Nanobody design against adenylyl-sulfate kinase

The target was adenylyl-sulfate kinase, an enzyme of sulfate assimilation, possibly represented here by a single domain. The binding site was a mostly helical surface with both hydrophobic and charged side chains.

Target sequence: MKILIMGMPETGKSTLANQICLELKAKLLNADQIREKFDDWDFTERGRIRQAYRMRDLAIFCDTKDGYVVCDFICPTPETRKIFNADFTVWVDTKGTDKYDDTNRLFTQPETYDFRVTTKDAQFWTPKICRLIEKTK

Starting nanobody: QVQLQESGGGLVQAGGSLRLSCAASGTDGTISFGGWYRQAPGKERELVAGIMDGRLTMYADSVKSRFTISRDNAKNTVYLQMNSLKPEDTAVYYCAALLEGENSPMYWGQGTQVTVSS

Predicted starting complex, target first:
């Protein structure tokens, strides 16, 4: 099962992704670590699309029948979400640090998601999200 | 038609080594992500190792430090060097690959048997 943890920077997304990963004993894929491995920090539309394909391919490869892959990935647009094609989506809808960041300006409200997180409290949300993930399996 | 051709399987004593090869044919496309899965009798298929663009490698915890994945771009071939083999490594090993470009499906090889005797 491929799980997307999407949201703007500075929303607690990575803390939540790490806790879910620990609870599920999942493989963690972090988009910024992948950008580092490829030395690819192109944040233009083309660069975002290329990153989405990398994250998709990594998630497909790591995905197992009874396993979990947790993907910590901003995934800011409908196009990047369609490319990634997650099995389960968590929208981290918390207040970030700056509304005028270019990434924040590009982040659109998801039309679809399986779980919405509204506060920076990973300890509270993790068991609820993991319970729903296991029921959806 | 794209085909993945696996080779290098066989019977080996515990502690021995094997090298698996996976070559892509029937395409001008380059392997963007290549790797190996294995399936033991009565078990599910599991990821063993993967390589993306020669820059990122990943391994199952059970094979870390013993197995090495590599690629030869000129031959469009992915290799799995398996050292210090254990009876628990006995399985059918499947090559899997994604080609560069949009909407590449996952291609699968036919599988090659690896048997490690105690």
């Amino acid at each position: 099962m491929k799980i997307l943890i999407m949201g703007m920077p500075e929303t607690g997304k990575s803390t939540l992704a790490n806790q879910i990963c620990l609870e599920l004993k999942a493989k963690l894929l972090n988009a910024d670590q992948i950008r580092e491995k490829f030395d690819d920090w192109d944040f233009t539309e083309r660069g975002r699309i290329r990153q989405a394909y990398r994250m998709r391919d990594l998630a497909i490869f790591c995905d197992t029948k009874d396993g979990y892959v947790v993907c910590d990935f901003i995934c800011p647009t409908p196009e990047t979400r369609k490319i990634f094609n997650a099995d389960f989506t968590v929208w981290v809808d918390t207040k970030g640090t700056d509304k005028y960041d270019d990434t924040n300006r590009l982040f659109t409200q998801p039309e679809t998601y399986d779980f919405r997180v509204t506060t920076k409290d990973a300890q509270f949300w993790t068991p609820k999200i993991c319970r729903l993930i296991e029921k959806t399996k | 038609q794209v085909q993945l051709q696996e080779s290098g399987g066989g019977l080996v004593q515990a502690g021995g080594s094997l090298r698996l090869s996976c070559a892509a044919s029937g395409t001008d496309g380059t392997i963007s992500f290549g790797g190996w899965y294995r399936q033991a009798p009565g078990k599910e298929r599991e990821l063993v190792a993967g390589i993306m663009d020669g820059r990122l490698t990943m391994y199952a915890d059970s094979v870390k430090s013993r197995f090495t994945i590599s690629r030869d771009n000129a031959k469009n071939t992915v290799y799995l060097q398996m050292n210090s083999l254990k009876p628990e490594d006995t399985a059918v090993y499947y090559c899997a690959a994604l080609l560069e470009g949009e909407n590449s499906p996952m291609y699968w090889g036919q599988g090659t048997q690896v048997t490690v005797s105690s």

Residues are numbered sequentially along each chain, without an antibody numbering scheme. All structures, and all gains, losses and ties, were computed rather than measured.

The nanobody began with its CDR2 loop against target Phe38 and Leu58, and with CDR1, CDR3 and framework residues around target Phe61. Each variant was built on and compared with the baseline, the best design up to that point. Mutations always refer to the nanobody.

The first variant combined Phe33 to Tyr and Gly35 to Glu in CDR1 with Met52 to Leu and Leu56 to Val in CDR2. Phe33 had rested on target Leu58 and Phe61, Gly35 had grazed Phe61, and the CDR2 pair had covered target Lys37, Phe38, Arg54 and Leu58. The set was predicted to be deleterious. No reliable binding pose emerged, leaving the cause open, although a hydroxyl and a charge near Phe61 may have been costly to bury.

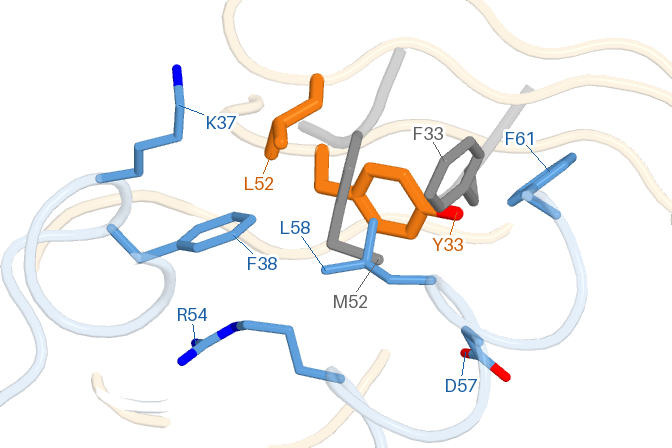
Met52 to Leu and Phe33 to Tyr near target Phe38, Leu58 and Phe61, with old side chains gray, new ones orange and target residues blue. These views use one predicted model apiece and draw its polar contacts as dashes; only those that persist from model to model count as bonds in the text.

Phe33 to Ile was then tried with Glu102 to Gly and Ser104 to Gly in CDR3. Phe33 had lain on target Leu58 and Phe61 and Glu102 on target Tyr53, while Ser104 had no consistent partner. The modelled interaction got much stronger, and this became the baseline. Ile33 sat against target Asp57 and Phe61, and the Gly102 backbone hydrogen-bonded to target Arg56. Nanobody Ser32 also gained a hydrogen bond to target Asp57, and nanobody Leu98 reached target Ile60. A smaller side chain and a more flexible loop may have allowed a closer fit, but their contributions were not separated.

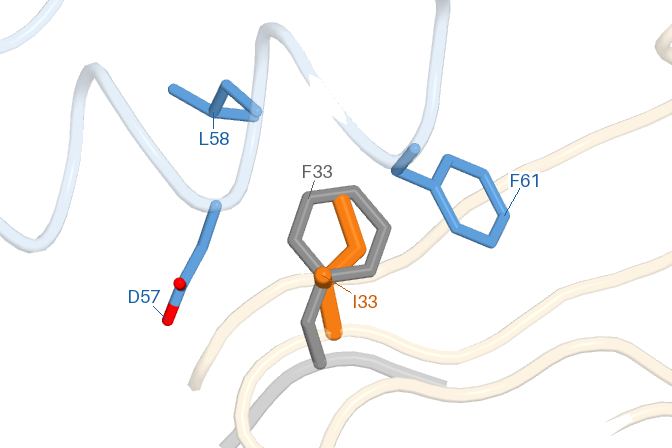
Phe33 to Ile beside target Asp57, Leu58 and Phe61.

Next came Ile33 to Val, Asp53 to Tyr, Ala96 to Glu and Leu98 to Ile. Ile33 and Leu98 had shared target Asp57 and Phe61, Ala96 had brushed Phe61, and Asp53 had met target Phe38. These were expected to hurt badly. The model could not place the nanobody with confidence. A carboxylate beside the Phe61 ring was one plausible culprit.

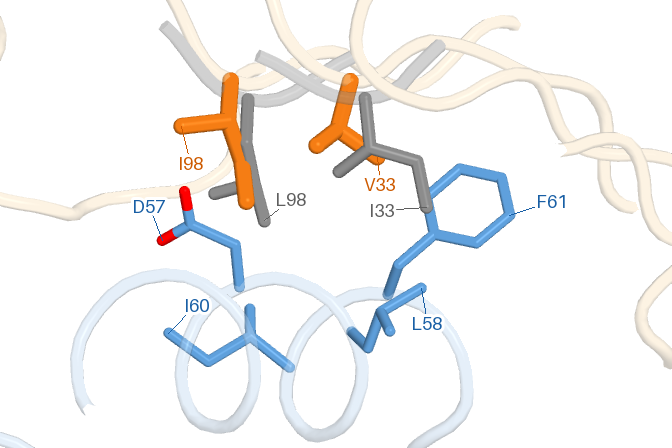
Leu98 to Ile and Ile33 to Val near target Asp57, Leu58, Ile60 and Phe61.

Another variant carried Ser32 to Asn, Met52 to Tyr, Leu56 to Ile and Pro105 to Val. Ser32 had hydrogen-bonded to target Asp57, Met52 had touched target Phe38, Arg54 and Leu58, and Leu56 target Lys37, Phe38 and Leu58; Pro105 had no regular contact. The combination was predicted to be beneficial, and all four mutations entered the baseline. Tyr52 kept the methionine's partners, Ile56 traded target Leu58 for Ile34, and Val105 stayed clear. Asn32 lost the hydrogen bond, as did nanobody Arg55 with the target Phe38 backbone. Better hydrophobic packing around Phe38 may have outweighed those losses.

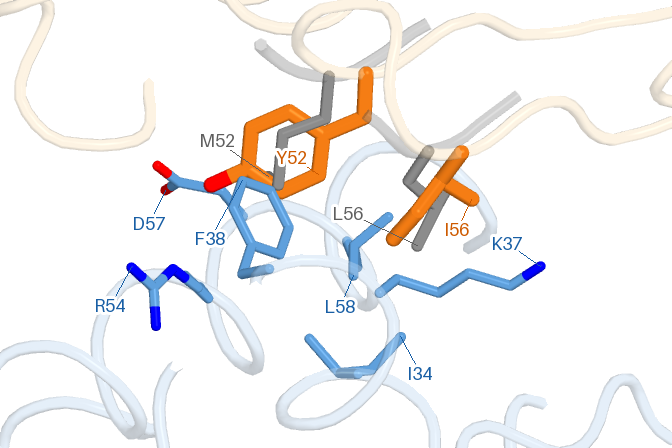
Leu56 to Ile and Met52 to Tyr among target Ile34, Lys37, Phe38, Arg54 and Leu58.

Asp53 to Gly, Asn103 to Ser and Met106 to Leu followed. Asp53 had leaned on target Phe38, Asn103 had skimmed target Arg56, and Met106 had covered target Ile60 and Phe61. The predicted effect was neutral, so the baseline stood. Gly53 lost its contact and Ser103 and Leu106 touched only lightly, suggesting that these positions contributed little.

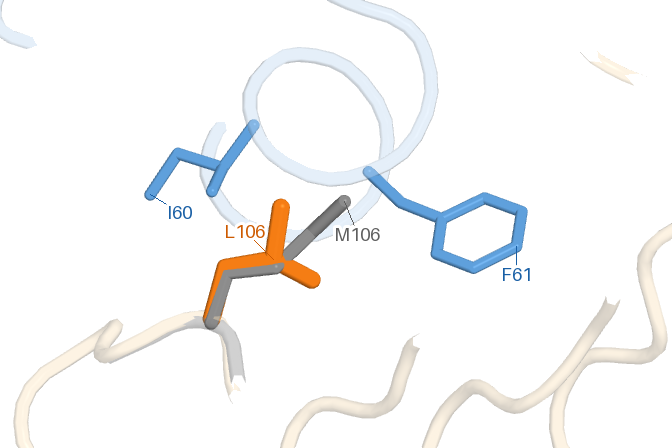
Met106 to Leu beside target Ile60 and Phe61.

Three aliphatic swaps were made together: Ile33 to Leu, Ile56 to Val and Leu98 to Ile. Ile33 and Leu98 had between them covered target Asp57, Leu58, Ile60 and Phe61, and Ile56 had met target Ile34, Lys37 and Phe38. The modelled interaction weakened. Leu33 and Ile98 kept the same partners, but Val56, one carbon shorter, no longer reached target Ile34, which may explain part of the decline.

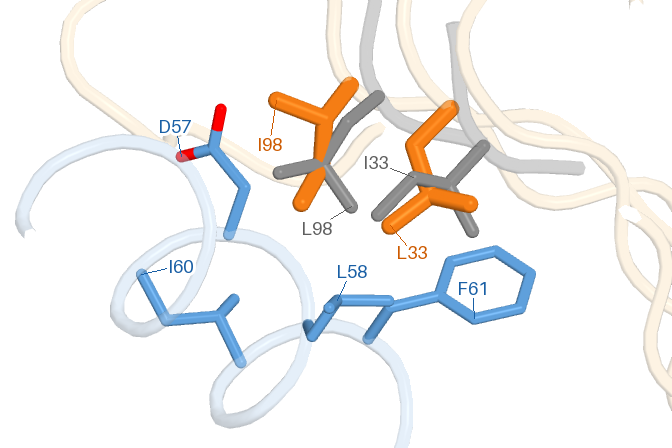
Ile33 to Leu and Leu98 to Ile against target Asp57, Leu58, Ile60 and Phe61.

Asp53 to Gly and Asn103 to Ser were then paired with Gly54 to Asp. Asp53 had contacted target Phe38, Asn103 had just reached target Arg56, and Gly54 had no steady partner. Predicted binding was essentially unchanged. Neither new CDR2 residue engaged the target and Ser103 remained marginal, as would fit positions on the rim.

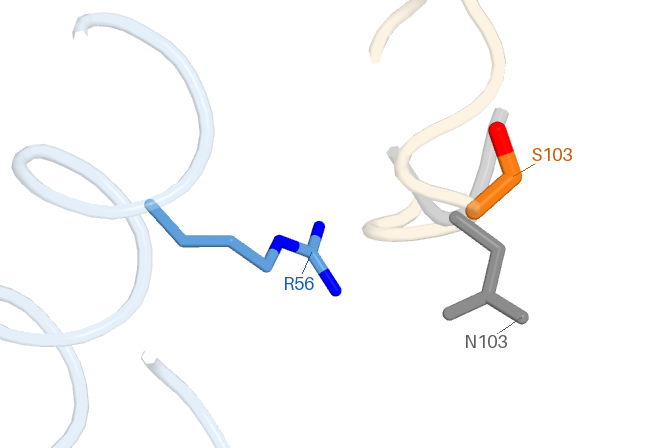
Asn103 to Ser near target Arg56.

Gly34 to Thr, Gly50 to Asn and Tyr52 to Phe came next. Both glycines had lain at the edge of target Phe61, and Tyr52 on target Phe38, Arg54 and Leu58. This variant was expected to hurt binding. Phe52 kept those partners, Thr34 remained marginal and Asn50 pressed on Phe61, while nanobody Asp53 and Arg55 left target Phe38 and nanobody Ile56 left target Ile34. Filling the space by the glycines may have displaced CDR2.

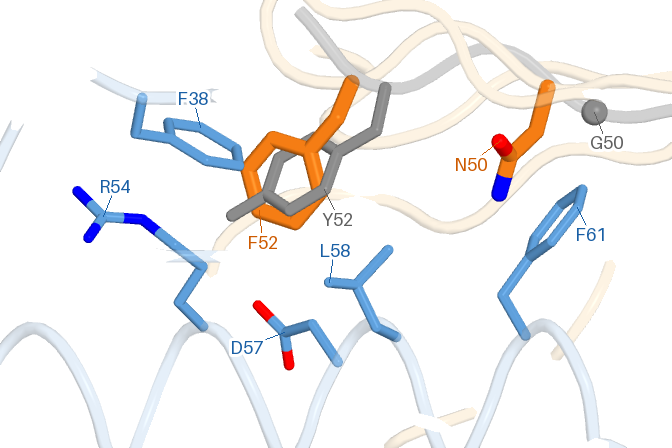
Tyr52 to Phe and Gly50 to Asn near target Phe38, Arg54, Leu58 and Phe61.

Tyr52 to Phe was also combined with Asn103 to Pro and Met106 to Leu. The old residues had met, respectively, the target's Phe38, Arg54 and Leu58, the fringe of its Arg56, and its Ile60 and Phe61. The result was predicted to be neutral. Phe52 held all three contacts, while Pro103 and Leu106 made only glancing ones. The tyrosine hydroxyl thus seemed dispensable, pointing to the glycine replacements as the previous variant's problem.

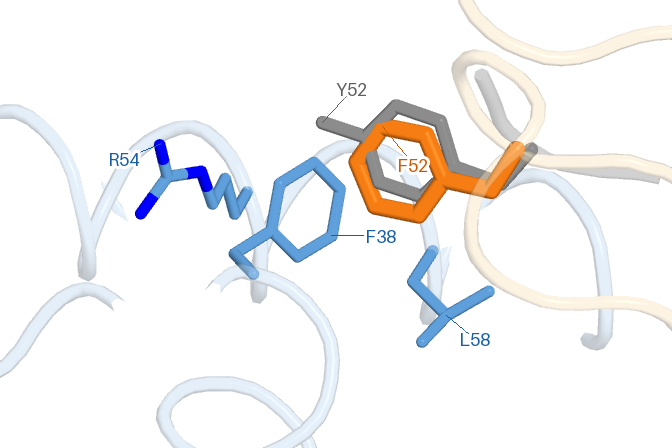
Tyr52 to Phe against target Phe38, Arg54 and Leu58.

A further variant joined Tyr52 to Phe with Ile56 to Val and Leu98 to Ile. Tyr52 and Ile56 had flanked target Phe38, also reaching target Arg54 and Ile34 respectively, and Leu98 had spanned target Asp57, Ile60 and Phe61. The prediction was for a weaker interaction. Ile98 retained its partners, but Phe52 lost Arg54 and Val56 again fell short of Ile34. A thinner CDR2 patch was the likely cause.

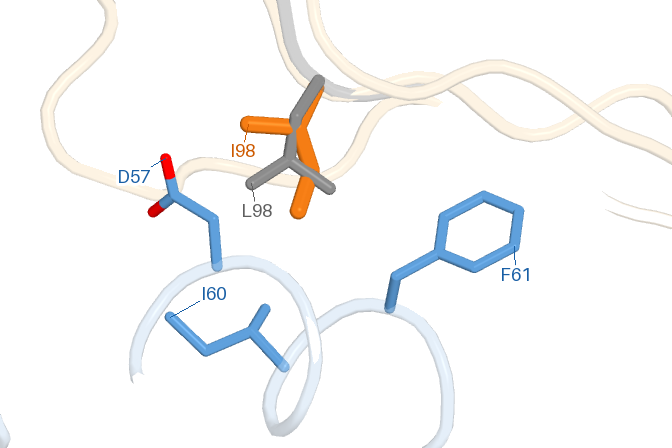
Leu98 to Ile against target Asp57, Ile60 and Phe61.

Ile33 to Tyr, Ile56 to Leu and Gly104 to Tyr were introduced together. Ile33 had sat on target Asp57, Leu58 and Phe61, Ile56 on target Ile34, Lys37 and Phe38, and Gly104 had just brushed target Arg56, Asp57 and Ile60. They were predicted to be strongly deleterious. No dependable pose was found; two large rings may have crowded the target helix.

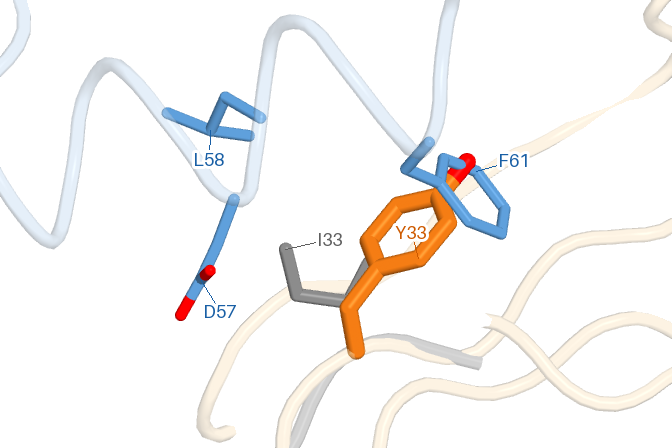
Ile33 to Tyr, with the variant laid onto the earlier design's pose, near target Asp57, Leu58 and Phe61.

Leu98 to Ile was next grouped with Asn103 to Ser and Met106 to Leu. Leu98 and Met106 had shared target Ile60 and Phe61, with Leu98 also on target Asp57, and Asn103 had grazed target Arg56. The modelled interaction stayed about level. Ile98 preserved its contacts, and the other two touched lightly. Isoleucine therefore looked acceptable here, adding to the suspicion on Val56 in the two variants that carried both.

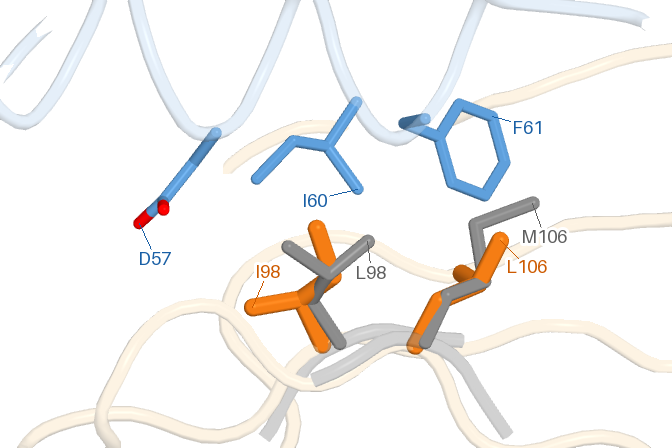
Leu98 to Ile and Met106 to Leu beside target Asp57, Ile60 and Phe61.

Asn32 to Ser, Gly34 to Arg and Gly35 to Ser then accompanied Tyr52 to Phe. Asn32 had been in slight contact with target Asp57 and the glycines with target Phe61, while Tyr52 had rested on target Phe38, Arg54 and Leu58. Predicted binding fell sharply. Ser32 regained its hydrogen bond, Ser35 met Phe61, Arg34 found no partner and Phe52 traded Arg54 for Phe61. Nanobody Arg55 and Ile56 lost target Phe38 and Ile34 respectively, again suggesting that replacing the glycines disturbed CDR2.

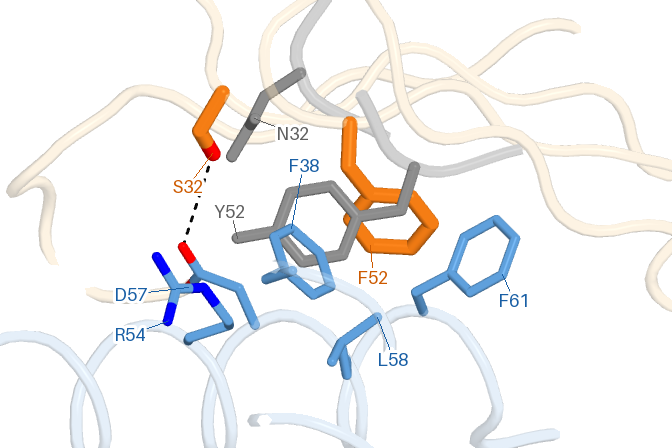
Tyr52 to Phe and Asn32 to Ser near target Phe38, Asp57, Leu58 and Phe61.

Within CDR2, Tyr52 to Glu, Asp53 to Asn and Ile56 to Phe altered three residues that had all touched target Phe38. They were expected to hurt. Asn53 stayed on Phe38 and Phe56 added target Leu58, but Glu52 lost target Arg54 despite their opposite charges. A carboxylate against Phe38 and Leu58 was probably a poor substitute for a ring.

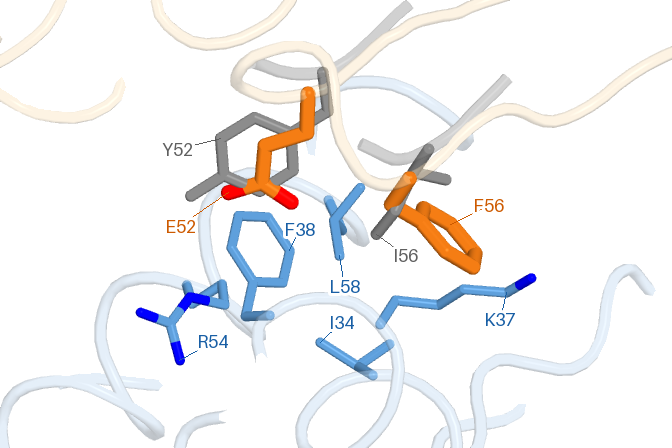
Ile56 to Phe and Tyr52 to Glu among target Ile34, Lys37, Phe38, Arg54 and Leu58.

Gly34 to Phe was tested with Leu98 to Ile and Asn103 to Thr. Gly34 had skirted target Phe61, Leu98 had lain on target Asp57, Ile60 and Phe61, and Asn103 had skimmed target Arg56. The modelled interaction got weaker. All three kept similar contacts and nanobody Tyr37 gained a hydrogen bond to the target Asp63 backbone, so contacts did not explain the loss. Since positions 98 and 103 had tolerated change, Phe34 was the likeliest cause.

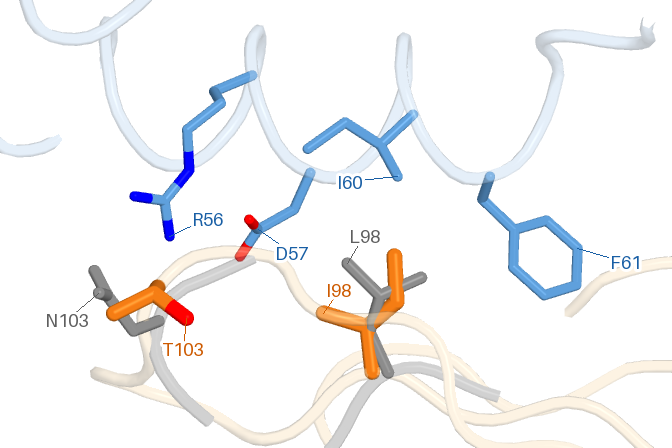
Leu98 to Ile and Asn103 to Thr near target Arg56, Asp57, Ile60 and Phe61.

Tyr52 to Ile, Leu98 to His and Met106 to Leu affected both hydrophobic patches. Tyr52 had covered target Phe38, Arg54 and Leu58, and the other two target Ile60 and Phe61. A large drop in binding was predicted. Ile52 lost Arg54, Leu106 lost Ile60, and nanobody Ile56 left target Ile34, while His98 kept the leucine's partners. Losing the ring at 52 and putting a polar side chain on Ile60 and Phe61 could both have contributed.

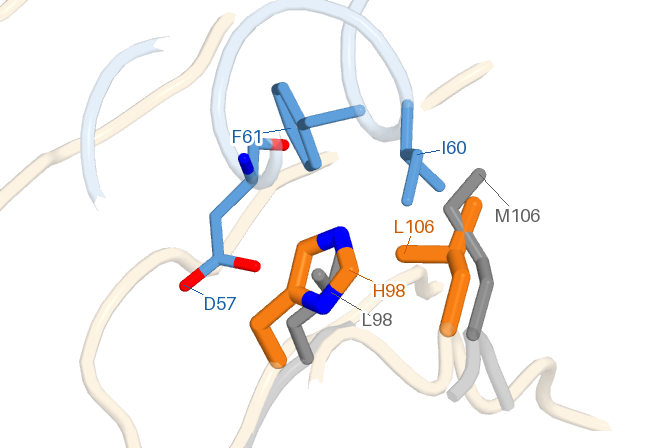
Leu98 to His and Met106 to Leu against target Asp57, Ile60 and Phe61.

Gly35 to Asp, Ala96 to Tyr and Leu98 to Phe all lay near target Phe61, which Gly35 and Ala96 had brushed and Leu98 had pressed against. The trio was expected to hurt severely. The nanobody adopted a different pose, with Phe98 on target Arg50 and Tyr53, Tyr96 grazing target Tyr53 and Arg56, and Asp35 close to the similarly negative target Asp57. The added bulk and charge probably left Phe61 no suitable pocket.

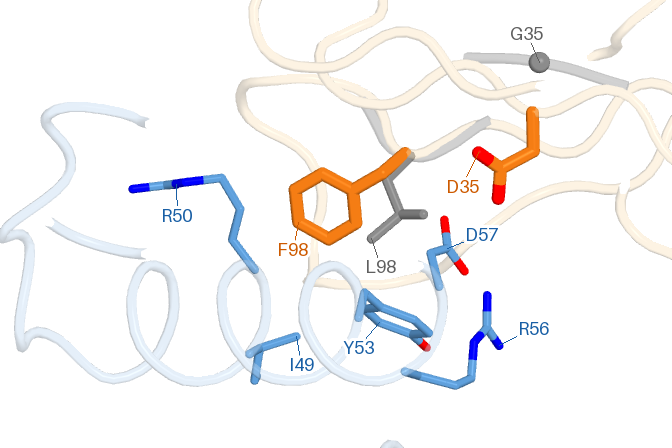
Leu98 to Phe and Gly35 to Asp, with the old binder laid onto the new pose, near target Arg50, Tyr53, Arg56 and Asp57.

Ile33 to Phe, Asp53 to Tyr and Leu98 to Trp added three aromatic side chains. Ile33 and Leu98 had both met target Asp57 and Phe61, and Asp53 target Phe38. The change was predicted to be highly deleterious. The model settled on no trustworthy pose, perhaps because the rings at 33 and 98 competed for limited space.

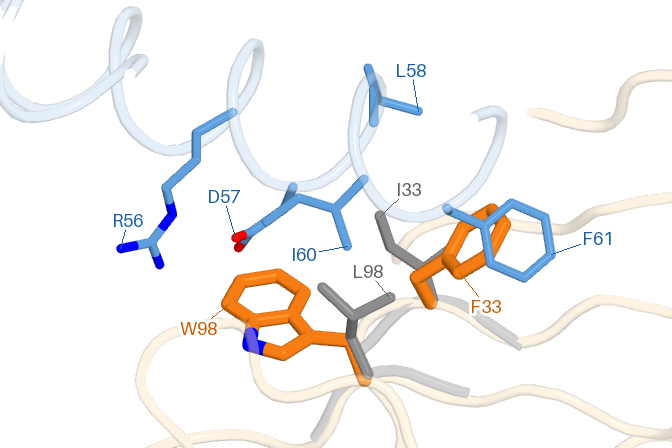
Leu98 to Trp and Ile33 to Phe, with the variant laid onto the earlier design's pose, near target Asp57, Leu58, Ile60 and Phe61.

The best design was therefore the fourth variant, carrying Ser32 to Asn, Phe33 to Ile, Met52 to Tyr, Leu56 to Ile, Glu102 to Gly, Ser104 to Gly and Pro105 to Val. It was predicted to bind far better than the start, with a confidently modelled interface.

Final nanobody: QVQLQESGGGLVQAGGSLRLSCAASGTDGTINIGGWYRQAPGKERELVAGIYDGRITMYADSVKSRFTISRDNAKNTVYLQMNSLKPEDTAVYYCAALLEGGNGVMYWGQGTQVTVSS

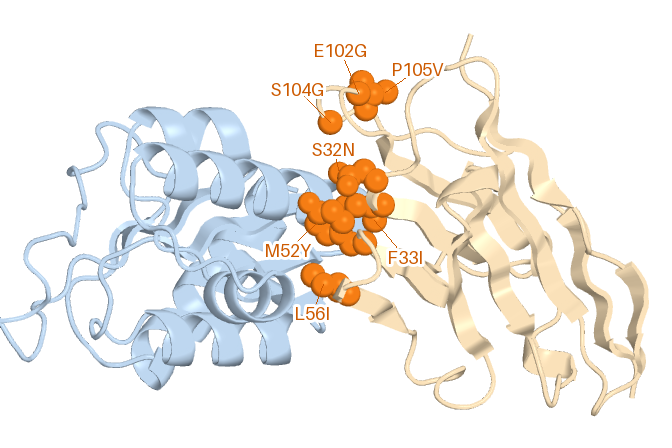
The whole final complex, with the target pale blue, the nanobody pale orange and side chains that differ from the start as orange spheres.

The predictions favored covering two hydrophobic patches. At target Phe61 and Ile60, they favored nanobody Ile33 and Leu or Ile at 98, supported by framework Leu47 and a hydrogen bond from framework Tyr37 to the Phe61 backbone. At target Phe38 and Leu58, they favored Tyr or Phe at nanobody position 52, with Ile56 reaching target Ile34. Gly102 and Gly104 came with the largest predicted gain, while nanobody positions 53, 54, 103 and 106 tolerated some change.

The predictions disfavored variants that replaced nanobody Gly34, Gly35, Gly50 or Ala96, introduced rings at 33 or 98, shortened 56 to Val or put an acid at 52. Because mutations always came in groups, these preferences remain inferences, but together they pointed to close hydrophobic packing with room left for target Phe61.